A nanobody against a Bacteroidota secretion system C-terminal sorting domain-containing protein

A histidine, able both to stack and to hydrogen-bond, lies on a strand at the heart of the site considered here. The target is a secretion system C-terminal sorting domain-containing protein from Bacteroidota, possibly just one domain of it, and the binder is a nanobody. Every structure and outcome below is a model's prediction, not an experimental result.

Target sequence: MLHVFPNPANQYVVNAYKLDKEGELSIVSQDGRIVHTQIINPGQNQVVVRVNYLTSGIYVARMVEGKKVHSTKFTVK

Starting nanobody: QVQLQESGGGLVQAGGSLRLSCAASGSISSNYLMTWYRQAPGKQREWVATMNSGGYTNYASSVEGRFTLSRDNAKNTVYLQMNSLKPEDTAVYYCNLNQGRGRYWGQGTQVTVSS

Predicted complex (target, then binder):
């Protein structure tokens, strides 16, 4: 489970998630570049990522937990 | 490929400061992410802070306002300035470089904060 808000985002995006084990959250630009990555843990249920430095456009939040992959699109204004 | 060397760890009293360095050598792309993680014994690995190649930073809420990333492009080195240290900051700190095609880890540097 991976939800992101606000959408569209301006200053930051909250990534709300549920994990059973250590995972990795990435923010990926439309051209495939990873613009942010961090390890995320099941003891947390969300992480805030600043996005005010990103160019406006469509991005993908991607969460990997072992072989499981969850992705959701969002827009940066 | 890329090699990373952390340095700057040590023993410090609570309230003190340390500056960690992560020096990179090898083939470094123009588009990268440099990240600090930390791990204390028996605990999960924790994200601390990330700097992209343009110098923009993100910090974990537990360290924001106390820790600051900076870099020296001439030395290919990223620094983590750690101020107002707490015993809870005690961990091995690892730097990580992500440049799309490869991910590289240093061997870590120990930070110990005594009360």
């Amino acid at each position: 489970m991976l939800h992101v808000f606000p959408n569209p985002a301006n200053q930051y995006v909250v990534n709300a998630y549920k994990l059973d084990k250590e995972g990795e959250l990435s923010i990926v630009s439309q051209d495939g570049r990873i613009v942010h990555t961090q390890i995320i843990n099941p003891g947390q249920n969300q992480v805030v990522v600043r996005v005010n430095y990103l160019t406006s456009g469509i991005y993908v939040a991607r969460m990997v937990e072992g072989k499981k992959v969850h992705s959701t699109k969002f827009t940066v204004k | 490929q890329v090699q990373l060397q952390e340095s700057g760890g040590g023993l410090v009293q609570a309230g003190g400061s340390l500056r960690l360095s992560c020096a990179a050598s090898g083939s470094i792309s123009s588009n990268y992410l440099m990240t600090w993680y930390r791990q204390a014994p028996g605990k999960q690995r924790e994200w601390v802070a990330t700097m992209n190649s343009g110098g923009y930073t993100n910090y974990a809420s537990s360290v924001e306002g106390r820790f600051t990333l900076s870099r020296d492009n001439a030395k290919n080195t990223v620094y983590l300035q750690m101020n107002s240290l707490k015993p809870e900051d005690t961990a091995v700190y690892y730097c990580n470089l992500n440049q799309g095609r490869g991910r590289y880890w240093g061997q870590g540097t120990q930070v110990t904060v005594s009360s």

Numbering runs sequentially along each chain and follows no antibody scheme. The histidine is target His36, in a strand spanning Val35 to Ile39. Target Arg33 and Ile34 precede that strand, and Glu22, Glu24, Arg50 and Tyr53 also border the site. The nanobody approaches with its framework and all three binding loops, CDR1 to CDR3. Each mutant carries replacements in the nanobody and is compared with the running best, initially the starting design.

(1) T57Q replaces CDR2 Thr57, whose backbone hydrogen-bonds to target Arg50. The replacement seems to diminish predicted affinity. Gln57 makes no lasting contact, although binder Glu64 gains a salt bridge to Arg50. Since the lost bond involves the backbone, the longer side chain may act by shifting the loop.

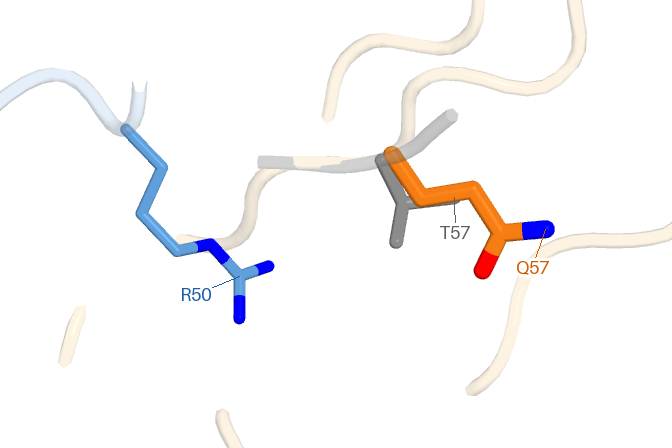
T57Q beside target Arg50, with the old side chain gray, the new one orange and target residues blue. In every panel, a dashed line is a polar contact in that particular model; only those that persist from model to model count as bonds in the text.

(2) Y56L replaces CDR2 Tyr56, which rests against target Tyr53. Against the running best, it likely loses on predicted binding. Leu56 still rests against Tyr53, so the contacts do not explain the loss.

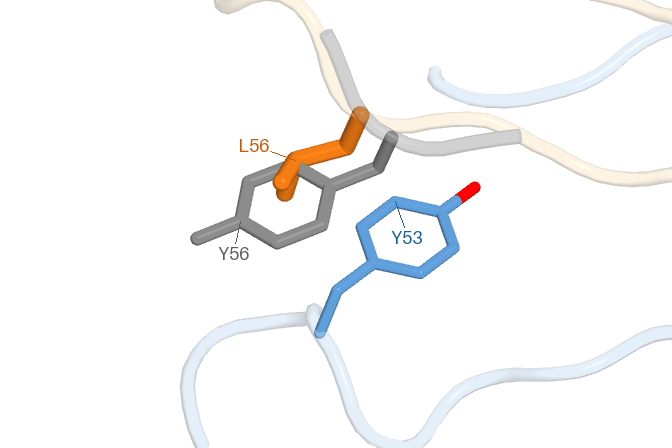
Y56L beside target Tyr53.

(3) N31H replaces CDR1 Asn31, which lies against target Arg33. The prediction is roughly affinity-neutral, and Asn31 stays. His31 keeps the contact and adds a hydrogen bond to the arginine. Both side chains can accept hydrogen bonds, which may make them similarly suitable partners.

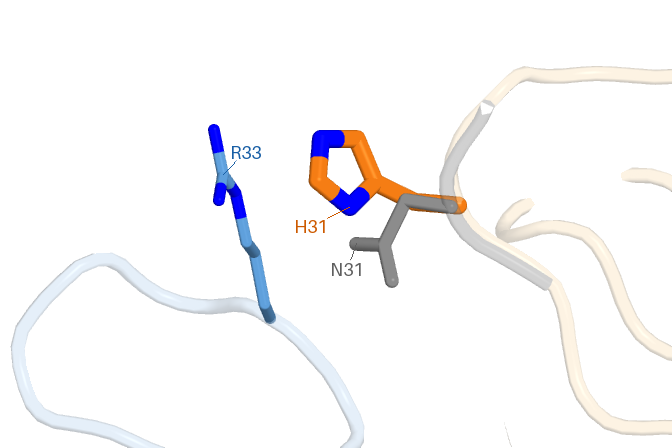
N31H beside target Arg33.

(4) N98T replaces CDR3 Asn98, which only grazes target Thr37. Given N98T, the model expects improved binding, and this mutant becomes the running best. Thr98 brushes target Ile34 and Thr37, while binder Trp105 now packs against target Ile39. The benefit may be indirect: threonine favors an extended backbone and could help settle its neighbors.

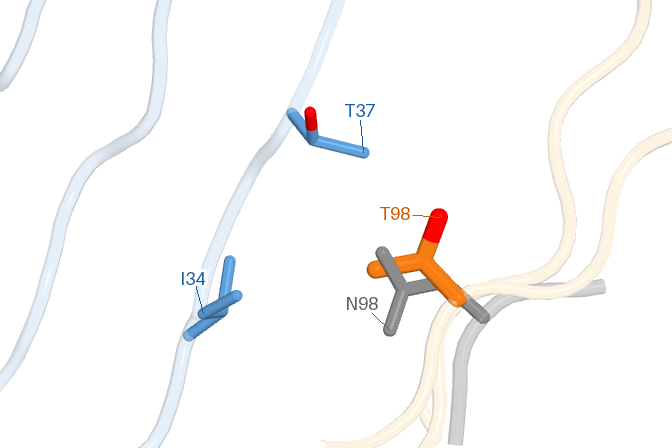
N98T beside target Ile34 and Thr37.

(5) L33K+T50S+T57I alters CDR1 and CDR2. In the running best, Leu33 covers target Ile34, Val35 and His36, Thr50 hydrogen-bonds to the backbone of target Thr37, and Thr57 grazes target Arg50. This binder is predicted to hold the target far less firmly, and the model cannot place it reliably. A charge on that largely nonpolar patch is a plausible cause, but the three effects are not separated here.

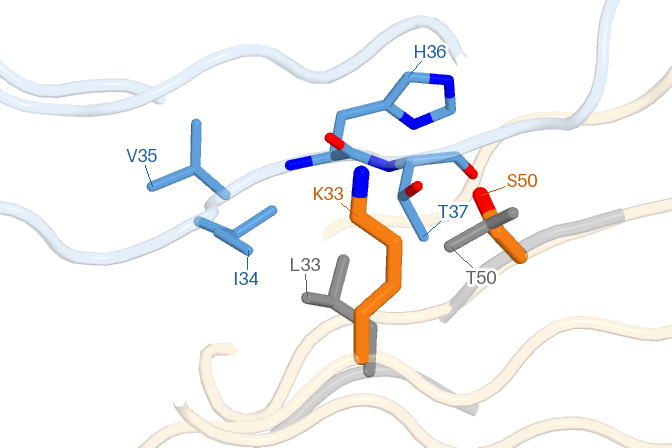
L33K and T50S overlaid on the earlier pose, with target Ile34, Val35, His36 and Thr37.

(6) N52R replaces the binder's Asn52, a CDR2 residue in faint contact with target Val35 and Tyr53. It seems to diminish predicted affinity. Arg52 packs against Val35, but closer contact need not be favorable: a long, charged side chain may be a poor partner for valine.

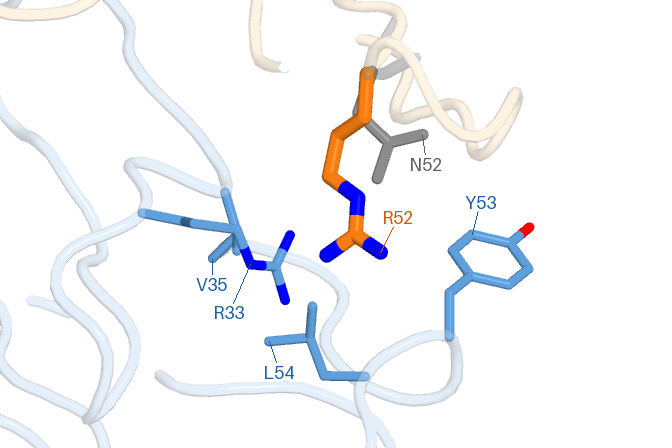
N52R among target Arg33, Val35, Tyr53 and Leu54.

(7) T50S removes a methyl group from Thr50, the CDR2 residue bonded to the backbone of target Thr37. Against the running best, it likely loses on predicted binding. Ser50 retains a hydroxyl but not the bond, and only skims target His36. Binder Leu33 also loses target Ile34 and Val35, and binder Asn58 loses His36. The methyl may orient the hydroxyl and support the surrounding packing.

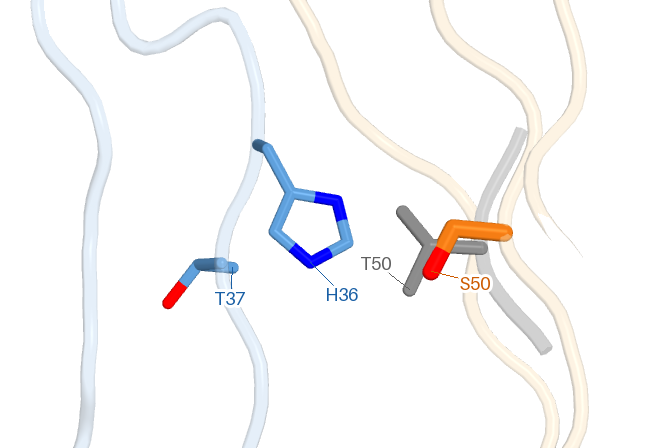
T50S beside target His36 and Thr37.

(8) L33G+N52L+R103K changes all three loops. Leu33 covers target Ile34 to His36, binder Asn52 grazes target Val35 and Tyr53, and Arg103 forms a salt bridge with target Glu24. The prediction is strongly affinity-reducing, with no dependable binding arrangement. Glycine removes the leucine's packing surface, and lysine keeps the charge without arginine's geometry, but no single replacement can be blamed.

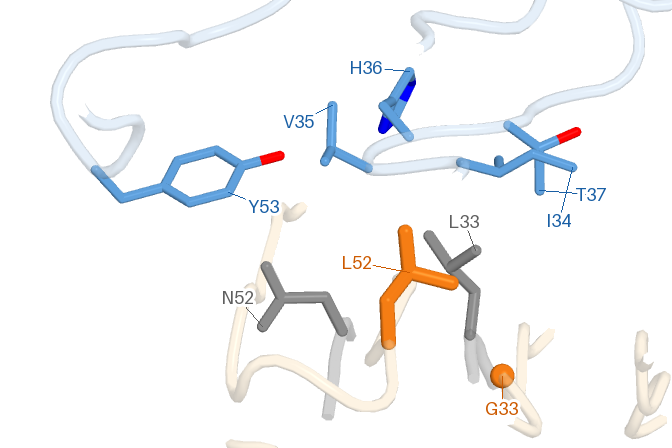
L33G and N52L beside target Ile34, Val35, His36, Thr37 and Tyr53.

(9) T50F puts an aromatic ring in place of Thr50 and its hydrogen bond to the target strand. Given T50F, the model expects diminished binding. Phe50 packs against target His36, but binder Trp47 and Asn58 lose that histidine, and Asn58 also loses its bond to the backbone of target Arg50. The ring probably crowds its neighbors; like serine, it fails to preserve threonine's bond.

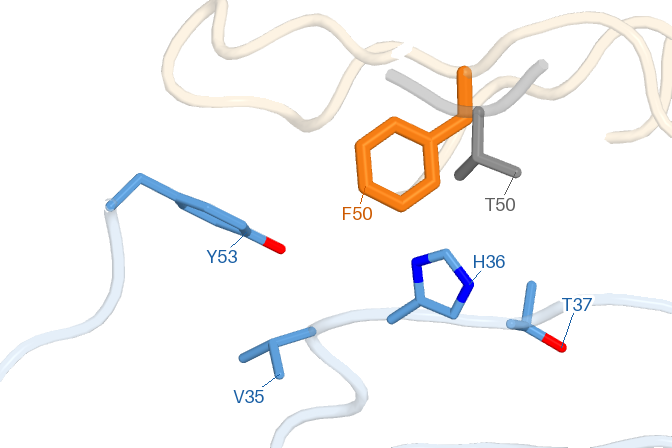
T50F among target Val35, His36, Thr37 and Tyr53.

(10) R103I replaces CDR3 Arg103, the salt-bridge partner of target Glu24. This binder is predicted to hold the target much less firmly. Ile103 finds no stable contact. A short hydrocarbon cannot pair with a carboxylate, and the size of the loss suggests that this ion pair is an anchor.

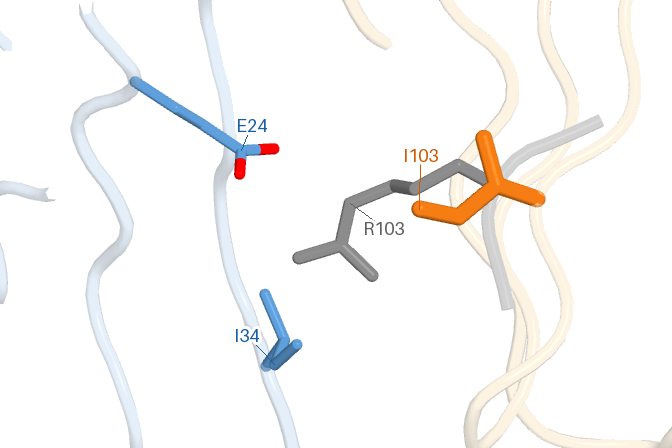
R103I beside target Glu24 and Ile34.

(11) L33I changes the branching of CDR1 Leu33, which covers target Ile34, Val35 and His36. It seems to enhance predicted affinity, and the mutant becomes the running best. Ile33 keeps Ile34 and Val35 and trades His36 for target Thr37. The side chain remains hydrophobic and equal in size, so the gain probably reflects a better fit in this setting.

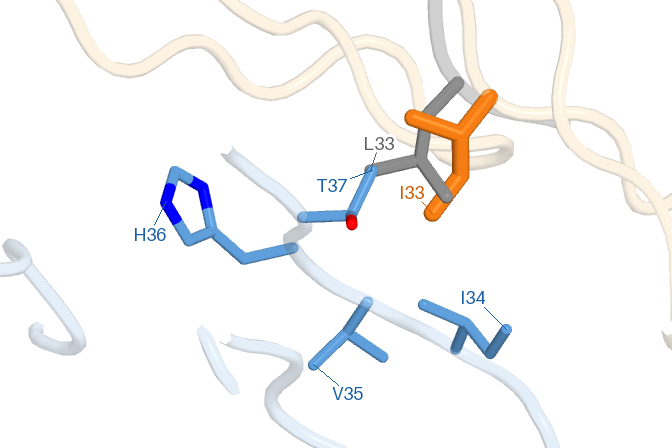
L33I against target Ile34, Val35, His36 and Thr37.

(12) N58T replaces CDR2 Asn58, which packs against target His36 and Arg50 and hydrogen-bonds to target Tyr53 and the Arg50 backbone. Against the running best, it likely loses heavily on predicted binding. Thr58 retains only a glancing contact with His36. Threonine lacks the amide and appears too short to bridge these partners.

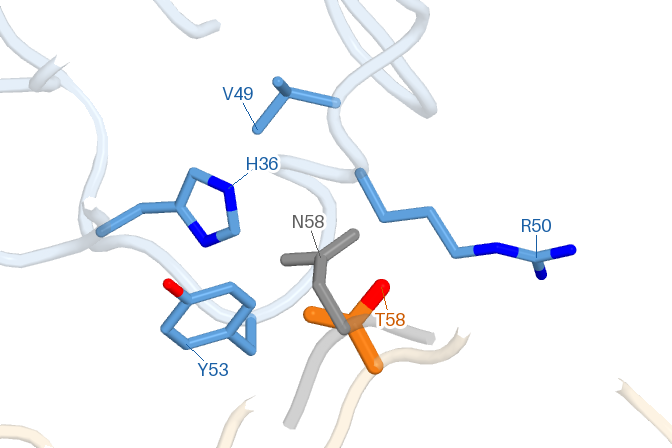
N58T among target His36, Val49, Arg50 and Tyr53.

(13) I33L+T57A+N58Q restores leucine in CDR1 and alters two CDR2 residues. Beforehand, Ile33 covers target Ile34, Val35 and Thr37, Thr57 grazes target Tyr53, and Asn58 bridges target His36, Arg50 and Tyr53. The prediction is affinity-enhancing, and all three replacements pass into the running best. Leu33 spans Ile34 through Thr37, while Ala57 makes no lasting contact. Gln58 gives up the Tyr53 bond but keeps His36 and Arg50, including the backbone bond. Binder Tyr56 gains a hydrogen bond to target Asn52. Retaining an amide at position 58 may permit this adjustment, though the credit belongs to the set.

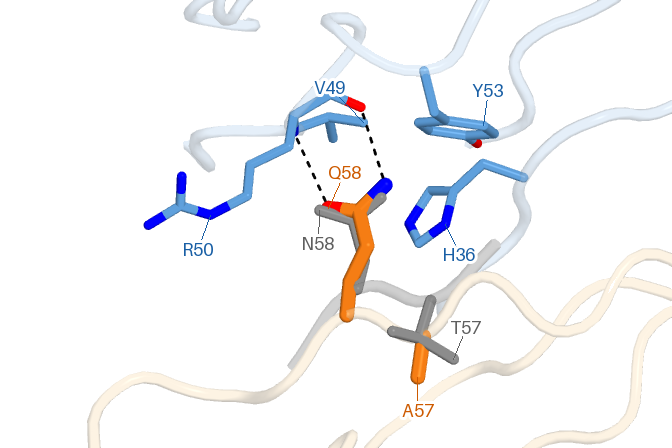
N58Q and T57A near target His36, Val49, Arg50 and Tyr53.

(14) N31M+T35Y+T50V replaces three polar residues. Asn31 now hydrogen-bonds to target Arg33, Thr35 in CDR1 grazes target Thr37, and Thr50 touches target His36 and bonds to the Thr37 backbone. Given these replacements, the model expects greatly diminished binding. The nanobody docks differently, with Met31 on target Gln46, Tyr35 on target Lys18 and Val50 on target His3. Lost hydrogen bonds and added bulk may together disfavor the original arrangement.

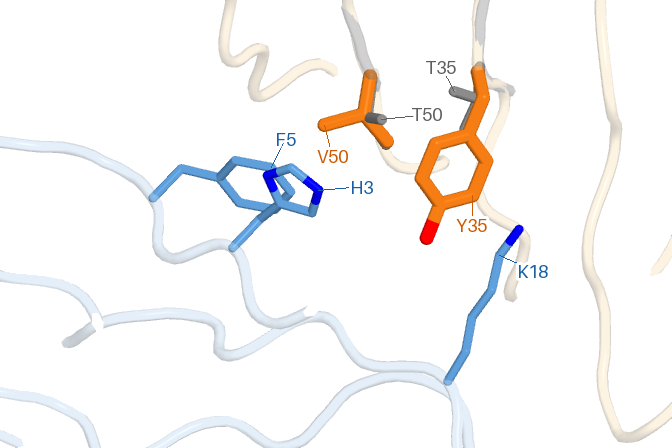
T50V and T35Y in an overlay of the two binders, with target His3, Phe5 and Lys18.

(15) Y56N replaces Tyr56, which now bonds to target Asn52 as well as resting on target Tyr53. This binder is predicted to hold the target about as firmly, and Tyr56 stays. Asn56 keeps the Tyr53 contact without the hydrogen bond. Neither ring nor bond appears essential here; given the earlier leucine result, some polarity may be what suits the position.

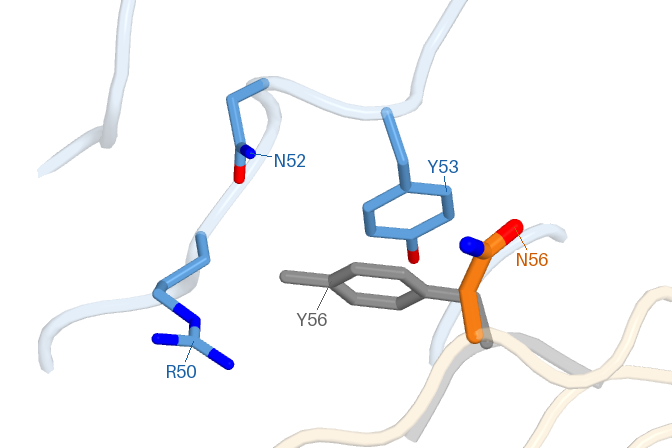
Y56N near target Arg50, Asn52 and Tyr53.

(16) L33G+Y56K+T98Y replaces Leu33 on target Ile34 to Thr37, Tyr56 on target Asn52 and Tyr53, and Thr98 on target Thr37. The combination seems to diminish predicted affinity sharply, and the model settles on no trustworthy complex. Glycine again strips the packing at position 33, although the added charge or the bulky ring could also contribute.

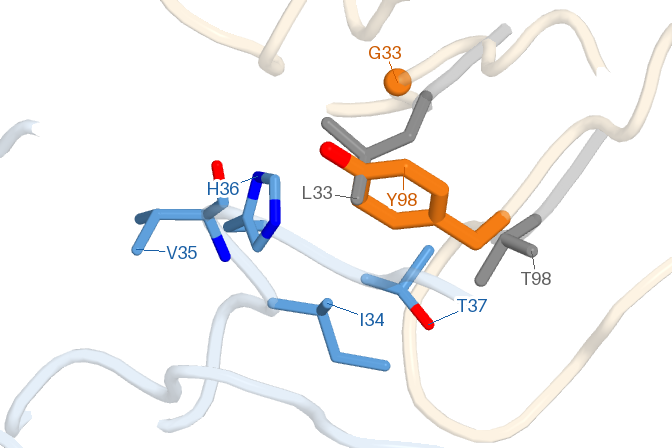
T98Y and L33G beside target Ile34, Val35, His36 and Thr37.

(17) L33Q+N52W+Y56I replaces Leu33 on the central target strand, binder Asn52 at the fringe of target Tyr53, and Tyr56 on target Asn52 and Tyr53. Against the running best, it likely loses badly on predicted binding, and its placement is uncertain. Glutamine brings polarity to a hydrophobic contact and tryptophan may crowd CDR2, but their effects cannot be separated from that of isoleucine.

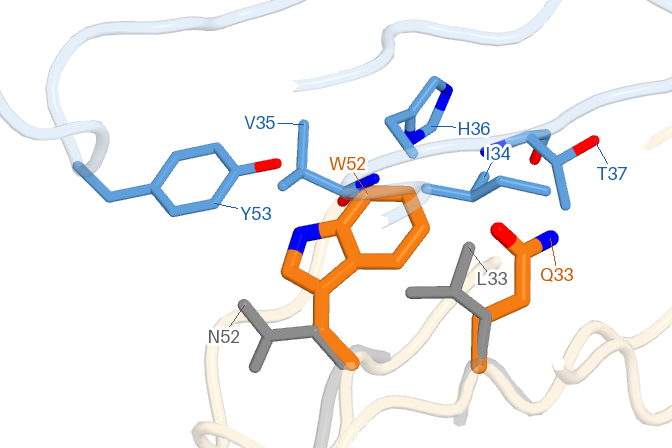
L33Q and N52W overlaid on the earlier pose, with target Ile34, Val35, His36, Thr37 and Tyr53.

(18) N31L replaces Asn31, which lies against target Arg33 and hydrogen-bonds to it. The prediction is strongly affinity-reducing, and no reliable docking emerges. Leucine resembles asparagine in size but cannot accept a hydrogen bond. Together with the tolerance of histidine, this suggests that Arg33 needs a polar partner.

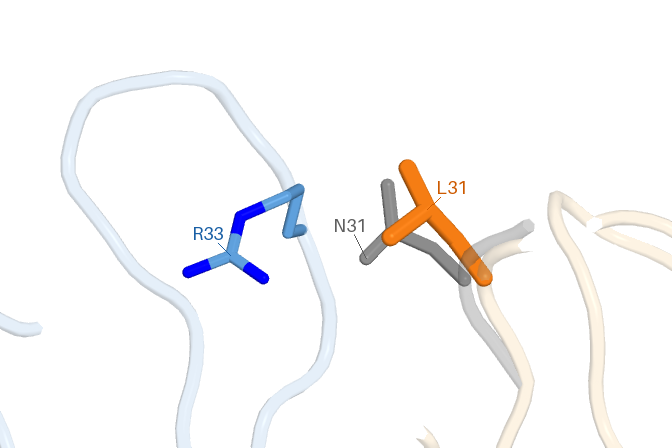
N31L overlaid on the earlier pose, beside target Arg33.

The best design overall is mutant 13, which differs from the start by T57A+N58Q+N98T. Its predicted binding is far better than the starting design's, and its interface is modelled with confidence.

Final nanobody: QVQLQESGGGLVQAGGSLRLSCAASGSISSNYLMTWYRQAPGKQREWVATMNSGGYAQYASSVEGRFTLSRDNAKNTVYLQMNSLKPEDTAVYYCNLTQGRGRYWGQGTQVTVSS

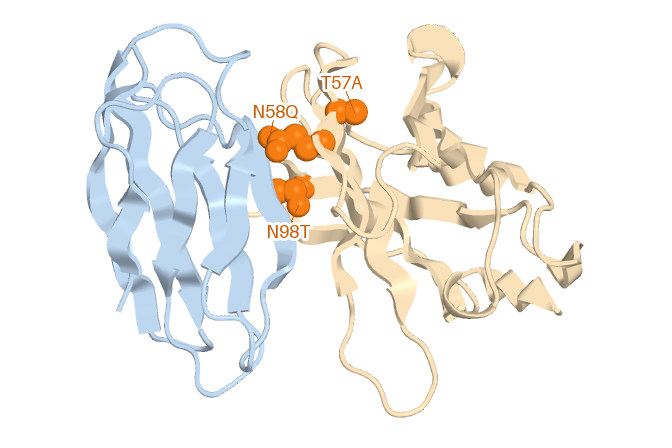
The final complex, with the target pale blue, the binder pale orange and side chains that differ from the start as orange spheres.

The predictions favor a binder that covers the target's central strand and secures its flanks with polar contacts. At the center, they favor leucine or isoleucine at binder position 33, over target Ile34 and Val35; threonine at 50, bonded to the Thr37 backbone; and an amide at 58, reaching His36 and Arg50. On the flanks, they favor a hydrogen-bond acceptor at 31 for target Arg33 and arginine at 103 for target Glu24. Threonine is preferred to asparagine at 98, position 56 accepts tyrosine or asparagine, and alanine serves at 57 in the final combination.

Framework contacts complete the modelled interface, though none is tested by replacement. Binder Tyr37, Arg45 and Trp105 meet target Ile39, binder Trp47 lies on target His36 and Gln38, and binder Arg45 and Glu64 pair with target Glu22 and Arg50, respectively.

The predictions disfavor leucine at 31 or 56, arginine at 52, serine or phenylalanine at 50, glutamine at 57, threonine at 58 and isoleucine at 103. Glycine, lysine and glutamine at 33 are also suspect, although they appear only in combinations.